The target was an SCP domain-containing protein from the Terrabacteria group of bacteria, with this sequence: MVKLVNAERSKAGCSPLTVNAKLTKAAQDHSQDMADHKNMSHTGSDGSSPGDRITKAGYSWSAYGENVAYGYNSPESVMQGWMTSPGHKRNILDCSFKEIGVGHAQPGDYWTQDFGAAQ

The starting binder was a nanobody, numbered here sequentially along its chain: QVQLVESGGALVQPGGSLRLSCAASGRSISDDAVRWYRQAPGKEREWVAYISVRARLILYEDSVKGRFTISRDDARNTVYLQMNSLKPEDTAVYYCAAAVLIETAHRLYWGQGTQVTVSS

In silico complex, binder last:
Amino acid sequence: MVKLVNAERSKAGCSPLTVNAKLTKAAQDHSQDMADHKNMSHTGSDGSSPGDRITKAGYSWSAYGENVAYGYNSPESVMQGWMTSPGHKRNILDCSFKEIGVGHAQPGDYWTQDFGAAQ
Amino acid sequence: QVQLVESGGALVQPGGSLRLSCAASGRSISDDAVRWYRQAPGKEREWVAYISVRARLILYEDSVKGRFTISRDDARNTVYLQMNSLKPEDTAVYYCAAAVLIETAHRLYWGQGTQVTVSS
């Protein structure tokens, strides 16, 4: 996943994203929450926003964004789906982000990308 | 353009109380998570408190837990920080910041700050 993201960012002239453990925890927990409730949404089952989740995970951000998807059985397929969606593509190609966390959960192949710029 | 204006900073004795206000204009704050930060002289800006949309999540930095309370009044477009049992180490410029959605990303917008001084 992260290699695919950084390949697209390189084409756009952006710096590569670094994996952040706190963003990864937030993204993985959200993917599992979506899988458990069979509900793809930026809003968690507890009503949380992506900002709430990354803050609770301890990530100090000056900017953040989130992409979600479900039903893709590989990193390559979900990346293709996101890159053909203007809003999702905008997050991947936002040069102001420096860090990323990725989540993937079963059943249903729920995916989350959490992007961040540190404070 | 969102504008955030902090107020309520003052000189106060140790053990005293202050309530800071963060008044927003140019947009409704009801859609935004809000944070309080502080910056003491010669130090980096540090997070103090967080309040989510509709106050569903409230978090505090450990050194202020039990003494500070963040709240929101969306009808008045204002967020508050109630500061009790103030200590000299709470002396700082206090800033509020709102997480504003711009296209697909949230970015922090900052107020100008209000000075809090705790001394005898």

The site centred on a target strand, S62 to G65, and the adjacent W61. It was flanked by the D46 to S49 loop and the helix bearing D52, T55 and K56, and by a patch including R90, N91 and D94. All structures and outcomes were computed, with none measured experimentally. Each mutant was made from, and compared with, the best design so far, called the template.

The first replacement was L57F in CDR2, where leucine had rested against target D52 and K56. The mutant ranked far higher and became the template. F57 kept D52 and reached target D46, G47 and S48, suggesting that a broad, flat ring covered this loop better.

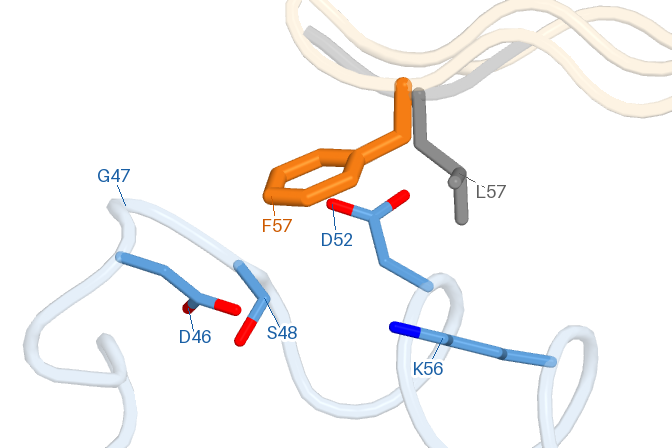
L57F beside target D46, G47, S48, D52 and K56, with the old side chain gray, the new one orange and target residues blue. Each close-up shows one of several predicted models, with close polar atoms joined by dashes; the text goes by what most predictions agree on, which may be fewer bonds.

F57L+R107Y changed that ring and a CDR3 arginine that formed a salt bridge with target D94 and a hydrogen bond with S96. Computed binding went down sharply. No reliable pose emerged, though losing both loop coverage and a charge pair was a plausible cause.

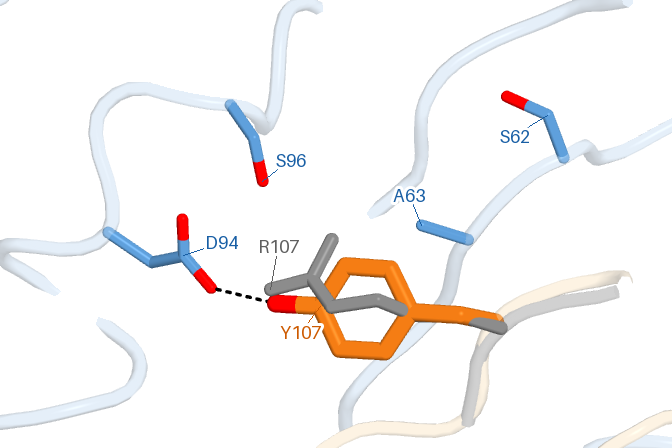
R107Y with target S62, A63, D94 and S96.

T104S removed a methyl group from a CDR3 threonine that touched target G87 and R90 and hydrogen-bonded to N91. This mutant ranked lower. Serine hydrogen-bonded to target R90 but left both G87 and N91, so it may have fitted that helix less fully in this template.

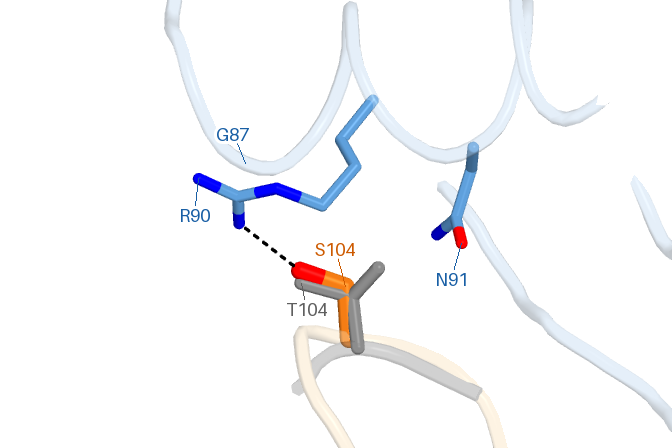
T104S with target G87, R90 and N91.

Y50L+S52P altered CDR2, where the tyrosine hydrogen-bonded to target D52 and lay against T55, and the serine only grazed D52. The pair was predicted to weaken binding greatly, and its placement was uncertain. Leucine lacks the bonding hydroxyl and proline restricts the backbone, so either could have contributed.

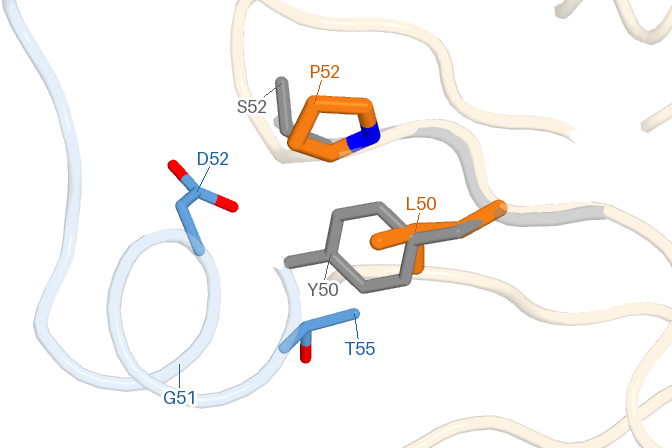
Y50L+S52P laid onto the template's pose, with target G51, D52 and T55.

R56H+R107N replaced two arginines, one skimming target D46 and G47, the other bonded to D94 and S96. It ranked far lower, with no dependable pose. Asparagine cannot form a salt bridge, a possible cause that could not be separated from the histidine's effect.

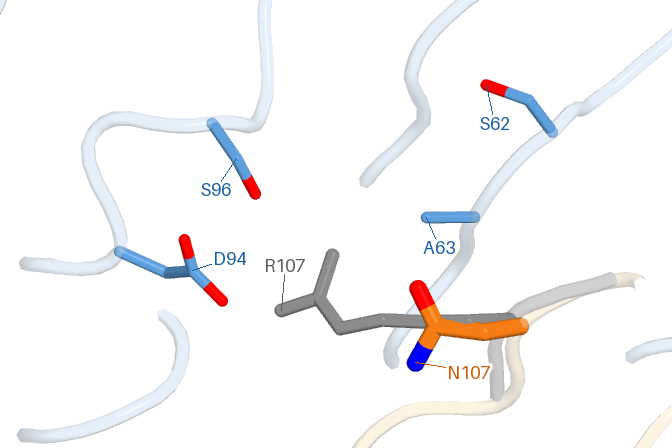
R107N with target S62, A63, D94 and S96.

F57L+A105S changed the ring on the target's D46 to S48 loop and a CDR3 alanine touching target F97. Computed binding fell steeply, and the complex could not be modelled with confidence. Undoing L57F was probably costly, while serine's share remained unknown.

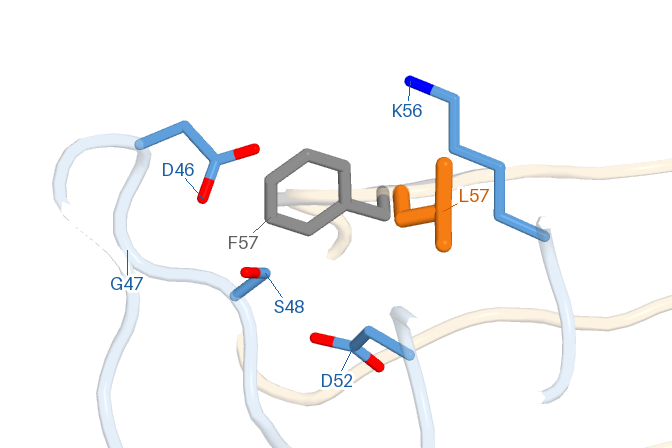
F57L with target D46, G47, S48, D52 and K56.

R35K+S52F involved light contacts: R35 in CDR1 brushed target T55, W61 and Q119, and binder S52 brushed target D52. The mutant ranked much lower. Phenylalanine may have been too bulky, but there was no trustworthy pose to confirm crowding.

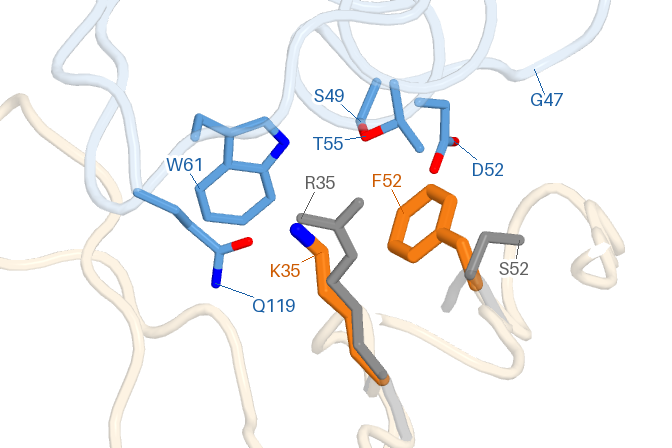
R35K+S52F with target D52, T55, W61 and Q119 among the residues drawn.

In A105F+H106Y, the alanine had touched target F97, while the histidine had held target Y64 through packing and both backbone and side-chain hydrogen bonds. Predicted binding weakened greatly. The pose was unresolved; the larger rings perhaps kept CDR3 from settling against the strand.

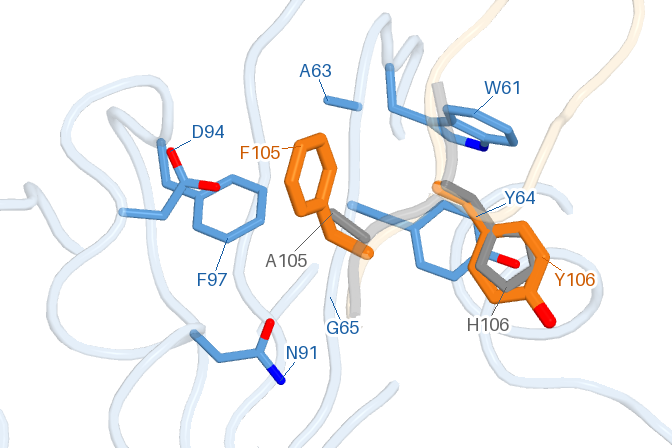
A105F+H106Y with target residues including W61, Y64 and F97.

A99G+L101K changed a CDR3 alanine resting on target W61 and a leucine with no steady target contact. It ranked higher, and both replacements were carried forward. G99 scarcely reached W61 and K101 found no lasting partner, so the contacts did not explain the gain.

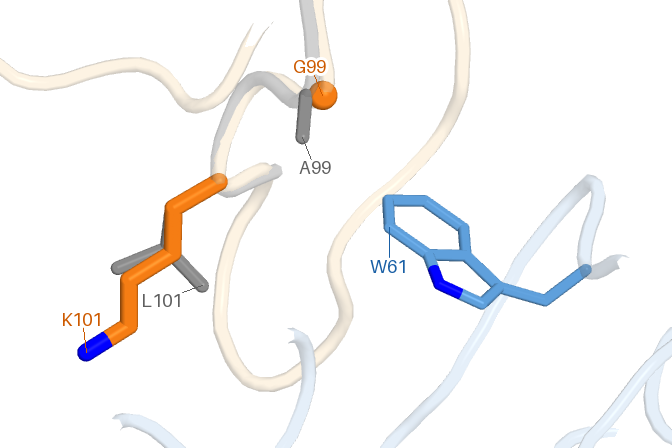
A99G+L101K with target W61.

F57Q+E103Y replaced the phenylalanine, which in this template lay against target D52, and a CDR3 glutamate salt-bridged to target R90. Computed binding dropped heavily. Q57 still touched D52 and Y103 still touched R90, but the charge pair was gone. That loss, the missing ring at 57, or both probably mattered.

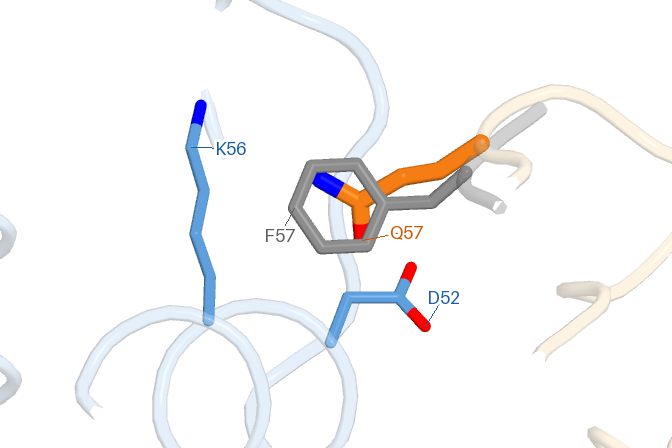
F57Q with target D52 and K56.

F57L+R107Y was then made on the updated template, where the old residues met target D52 and target D94 and S96, respectively. It ranked far lower. L57 kept D52, while Y107 touched target A63 and hydrogen-bonded to D94. A neutral bond may have been a poor substitute for the salt bridge, although F57L was also suspect.

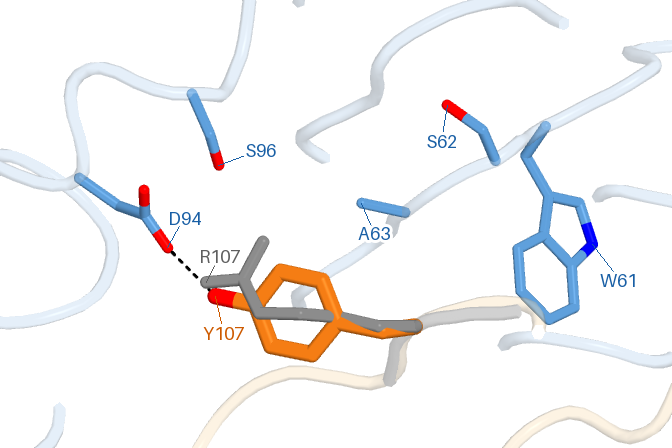
R107Y with target W61, S62, A63, D94 and S96.

R35I+T104S changed an arginine that lay on target W61 and bonded to its backbone, and the threonine contacting target G87, R90 and N91. Computed binding went up, making this the template. I35 packed against W61, S104 hydrogen-bonded to N91, and binder W47 gained target T55, though binder Y37 lost its hydrogen bond to target Q119. A hydrophobic side chain plausibly suited the tryptophan, but T104S had been tested alone only on an earlier template, so the credit stayed with the pair.

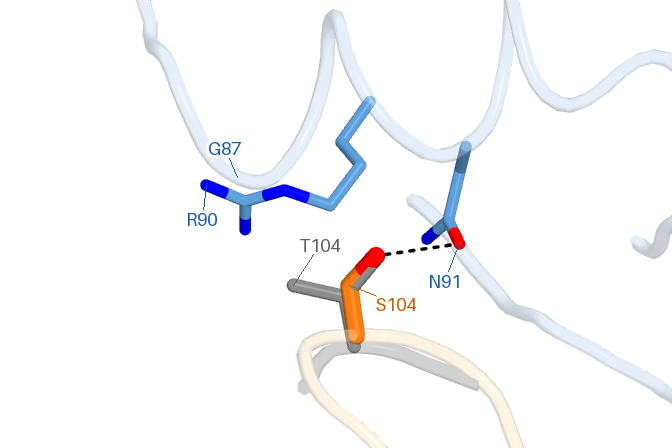
T104S with target G87, R90 and N91.

R56Q+H106L replaced an arginine now bonded to the backbone of target D46 and touching G47, and the histidine on target Y64. The mutant ranked much lower. Q56 hardly met the loop, and L106 kept the backbone pairing without the side-chain bond. Either lost hydrogen bond could have mattered.

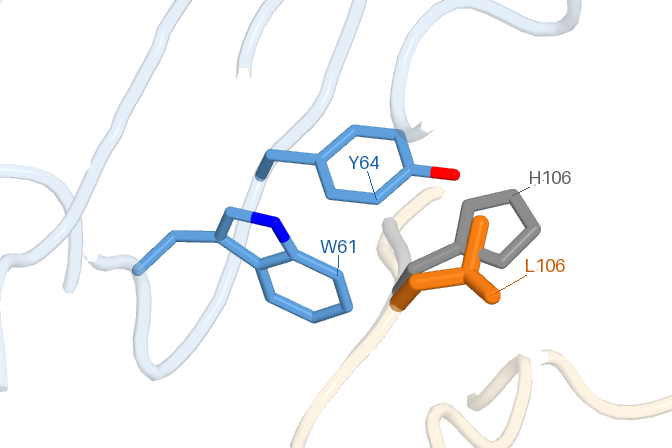
H106L with target W61 and Y64.

S104R exchanged the serine bonded to target N91 for a long, charged residue. Computed binding was essentially unchanged, and the template kept serine. R104 lay against target G87 and R90, and binder A105 regained target F97, so packing perhaps offset the lost bond.

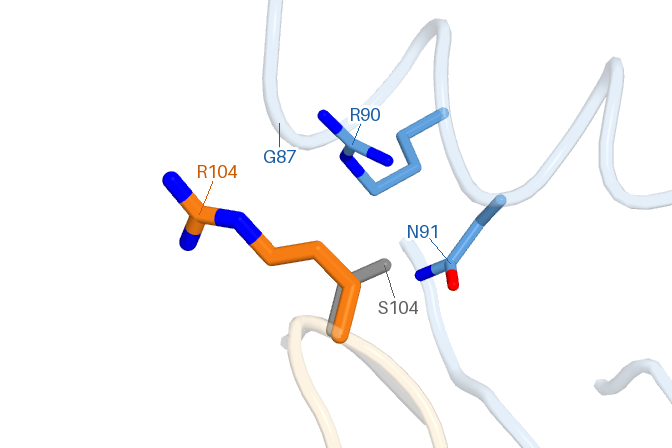
S104R with target G87, R90 and N91.

I35R+F57L restored two starting residues, replacing the isoleucine on target W61 and the ring on target D46, G47, S48 and D52. It was predicted to weaken binding greatly. R35 still touched W61, L57 withdrew to target D52 and K56, and binder W47 and L59 both lost target T55. Poorer packing across the loop and helix was the likely reason.

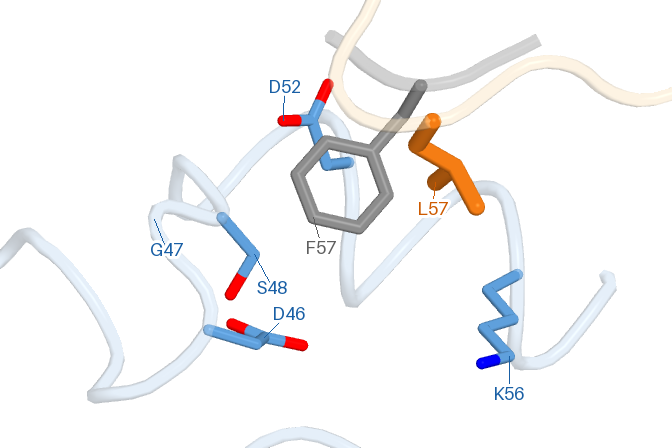
F57L with target D46, G47, S48, D52 and K56.

Y50S+H106W changed the tyrosine bonded to the side chain and backbone of target D52, and the histidine bonded to target Y64. This mutant ranked far lower. S50 only grazed target T55, W106 kept the backbone pairing but lost the side-chain bond, and binder R56 left target G47. Gains between binder Y37 and target Q119, and binder S104 and target R90, apparently could not compensate.

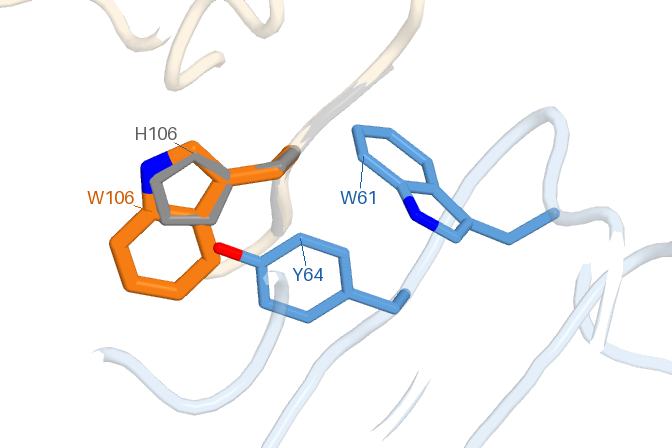
H106W with target W61 and Y64.

H106M+L108I altered the residues paired with the target strand: histidine at Y64, and leucine at S62, where it also touched W61. Computed binding went down sharply. Both backbone pairings survived and M106 reached target W61, but the side-chain bond to Y64 disappeared, as did binder W47's contact with target T55. Histidine's polarity may have been missed, or isoleucine's branching may have fitted poorly.

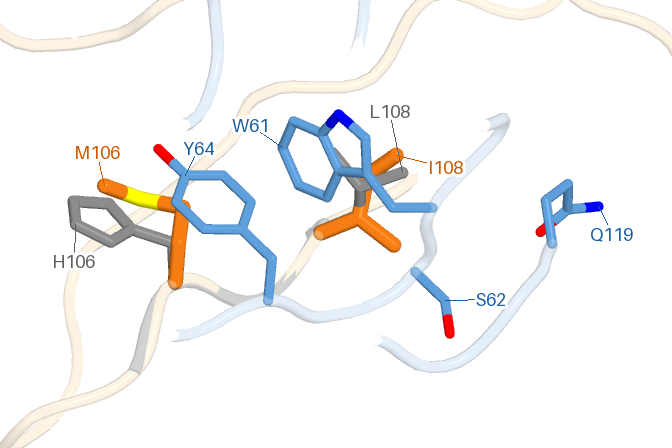
H106M+L108I with target W61, S62, Y64 and Q119.

L108Y changed only the leucine lying against target W61 and S62. It ranked far lower. Y108 kept W61 and the backbone bond but no longer packed against S62. Although binder R107 gained target A63, binder I35, W47 and Y50 lost contacts with target W61, T55 and the D52 backbone, respectively, suggesting that the larger ring shifted the nanobody.

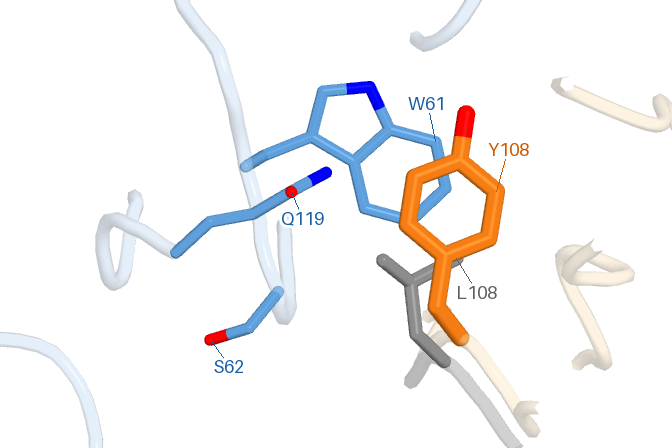
L108Y with target W61, S62 and Q119.

The best design overall carried R35I+L57F+A99G+L101K+T104S, ranked far higher than the start and had a confidently predicted interface: QVQLVESGGALVQPGGSLRLSCAASGRSISDDAVIWYRQAPGKEREWVAYISVRARFILYEDSVKGRFTISRDDARNTVYLQMNSLKPEDTAVYYCAAGVKIESAHRLYWGQGTQVTVSS

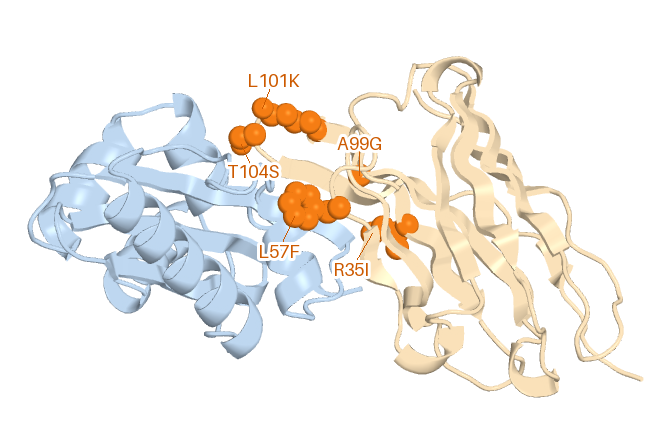
The whole final complex, with the target pale blue, the binder pale orange and side chains that differ from the start as orange spheres.

The predictions favored a binder whose CDR3 paired with the target strand through H106 and L108, with E103 and R107 supplying opposite charges to target R90 and D94. In CDR2 they favored F57 over the target's D46 to S48 loop, the only gain traced to a single replacement, along with hydrogen bonds from Y50 to target D52 and from R56 to the backbone of target D46. Hydrophobic I35 beside target W61, like G99 and K101, was favored as part of a pair. Binder position 104 depended on context, accepting serine or arginine about equally in the final template.

The changes to avoid, by these predictions, were removing the ring at binder position 57 and putting tyrosine at 108. Paired replacements also argued, less directly, against losing the charges at 103 and 107, replacing the hydrogen-bonding side chains at 50, 56 and 106, or placing proline or a bulky ring at 52.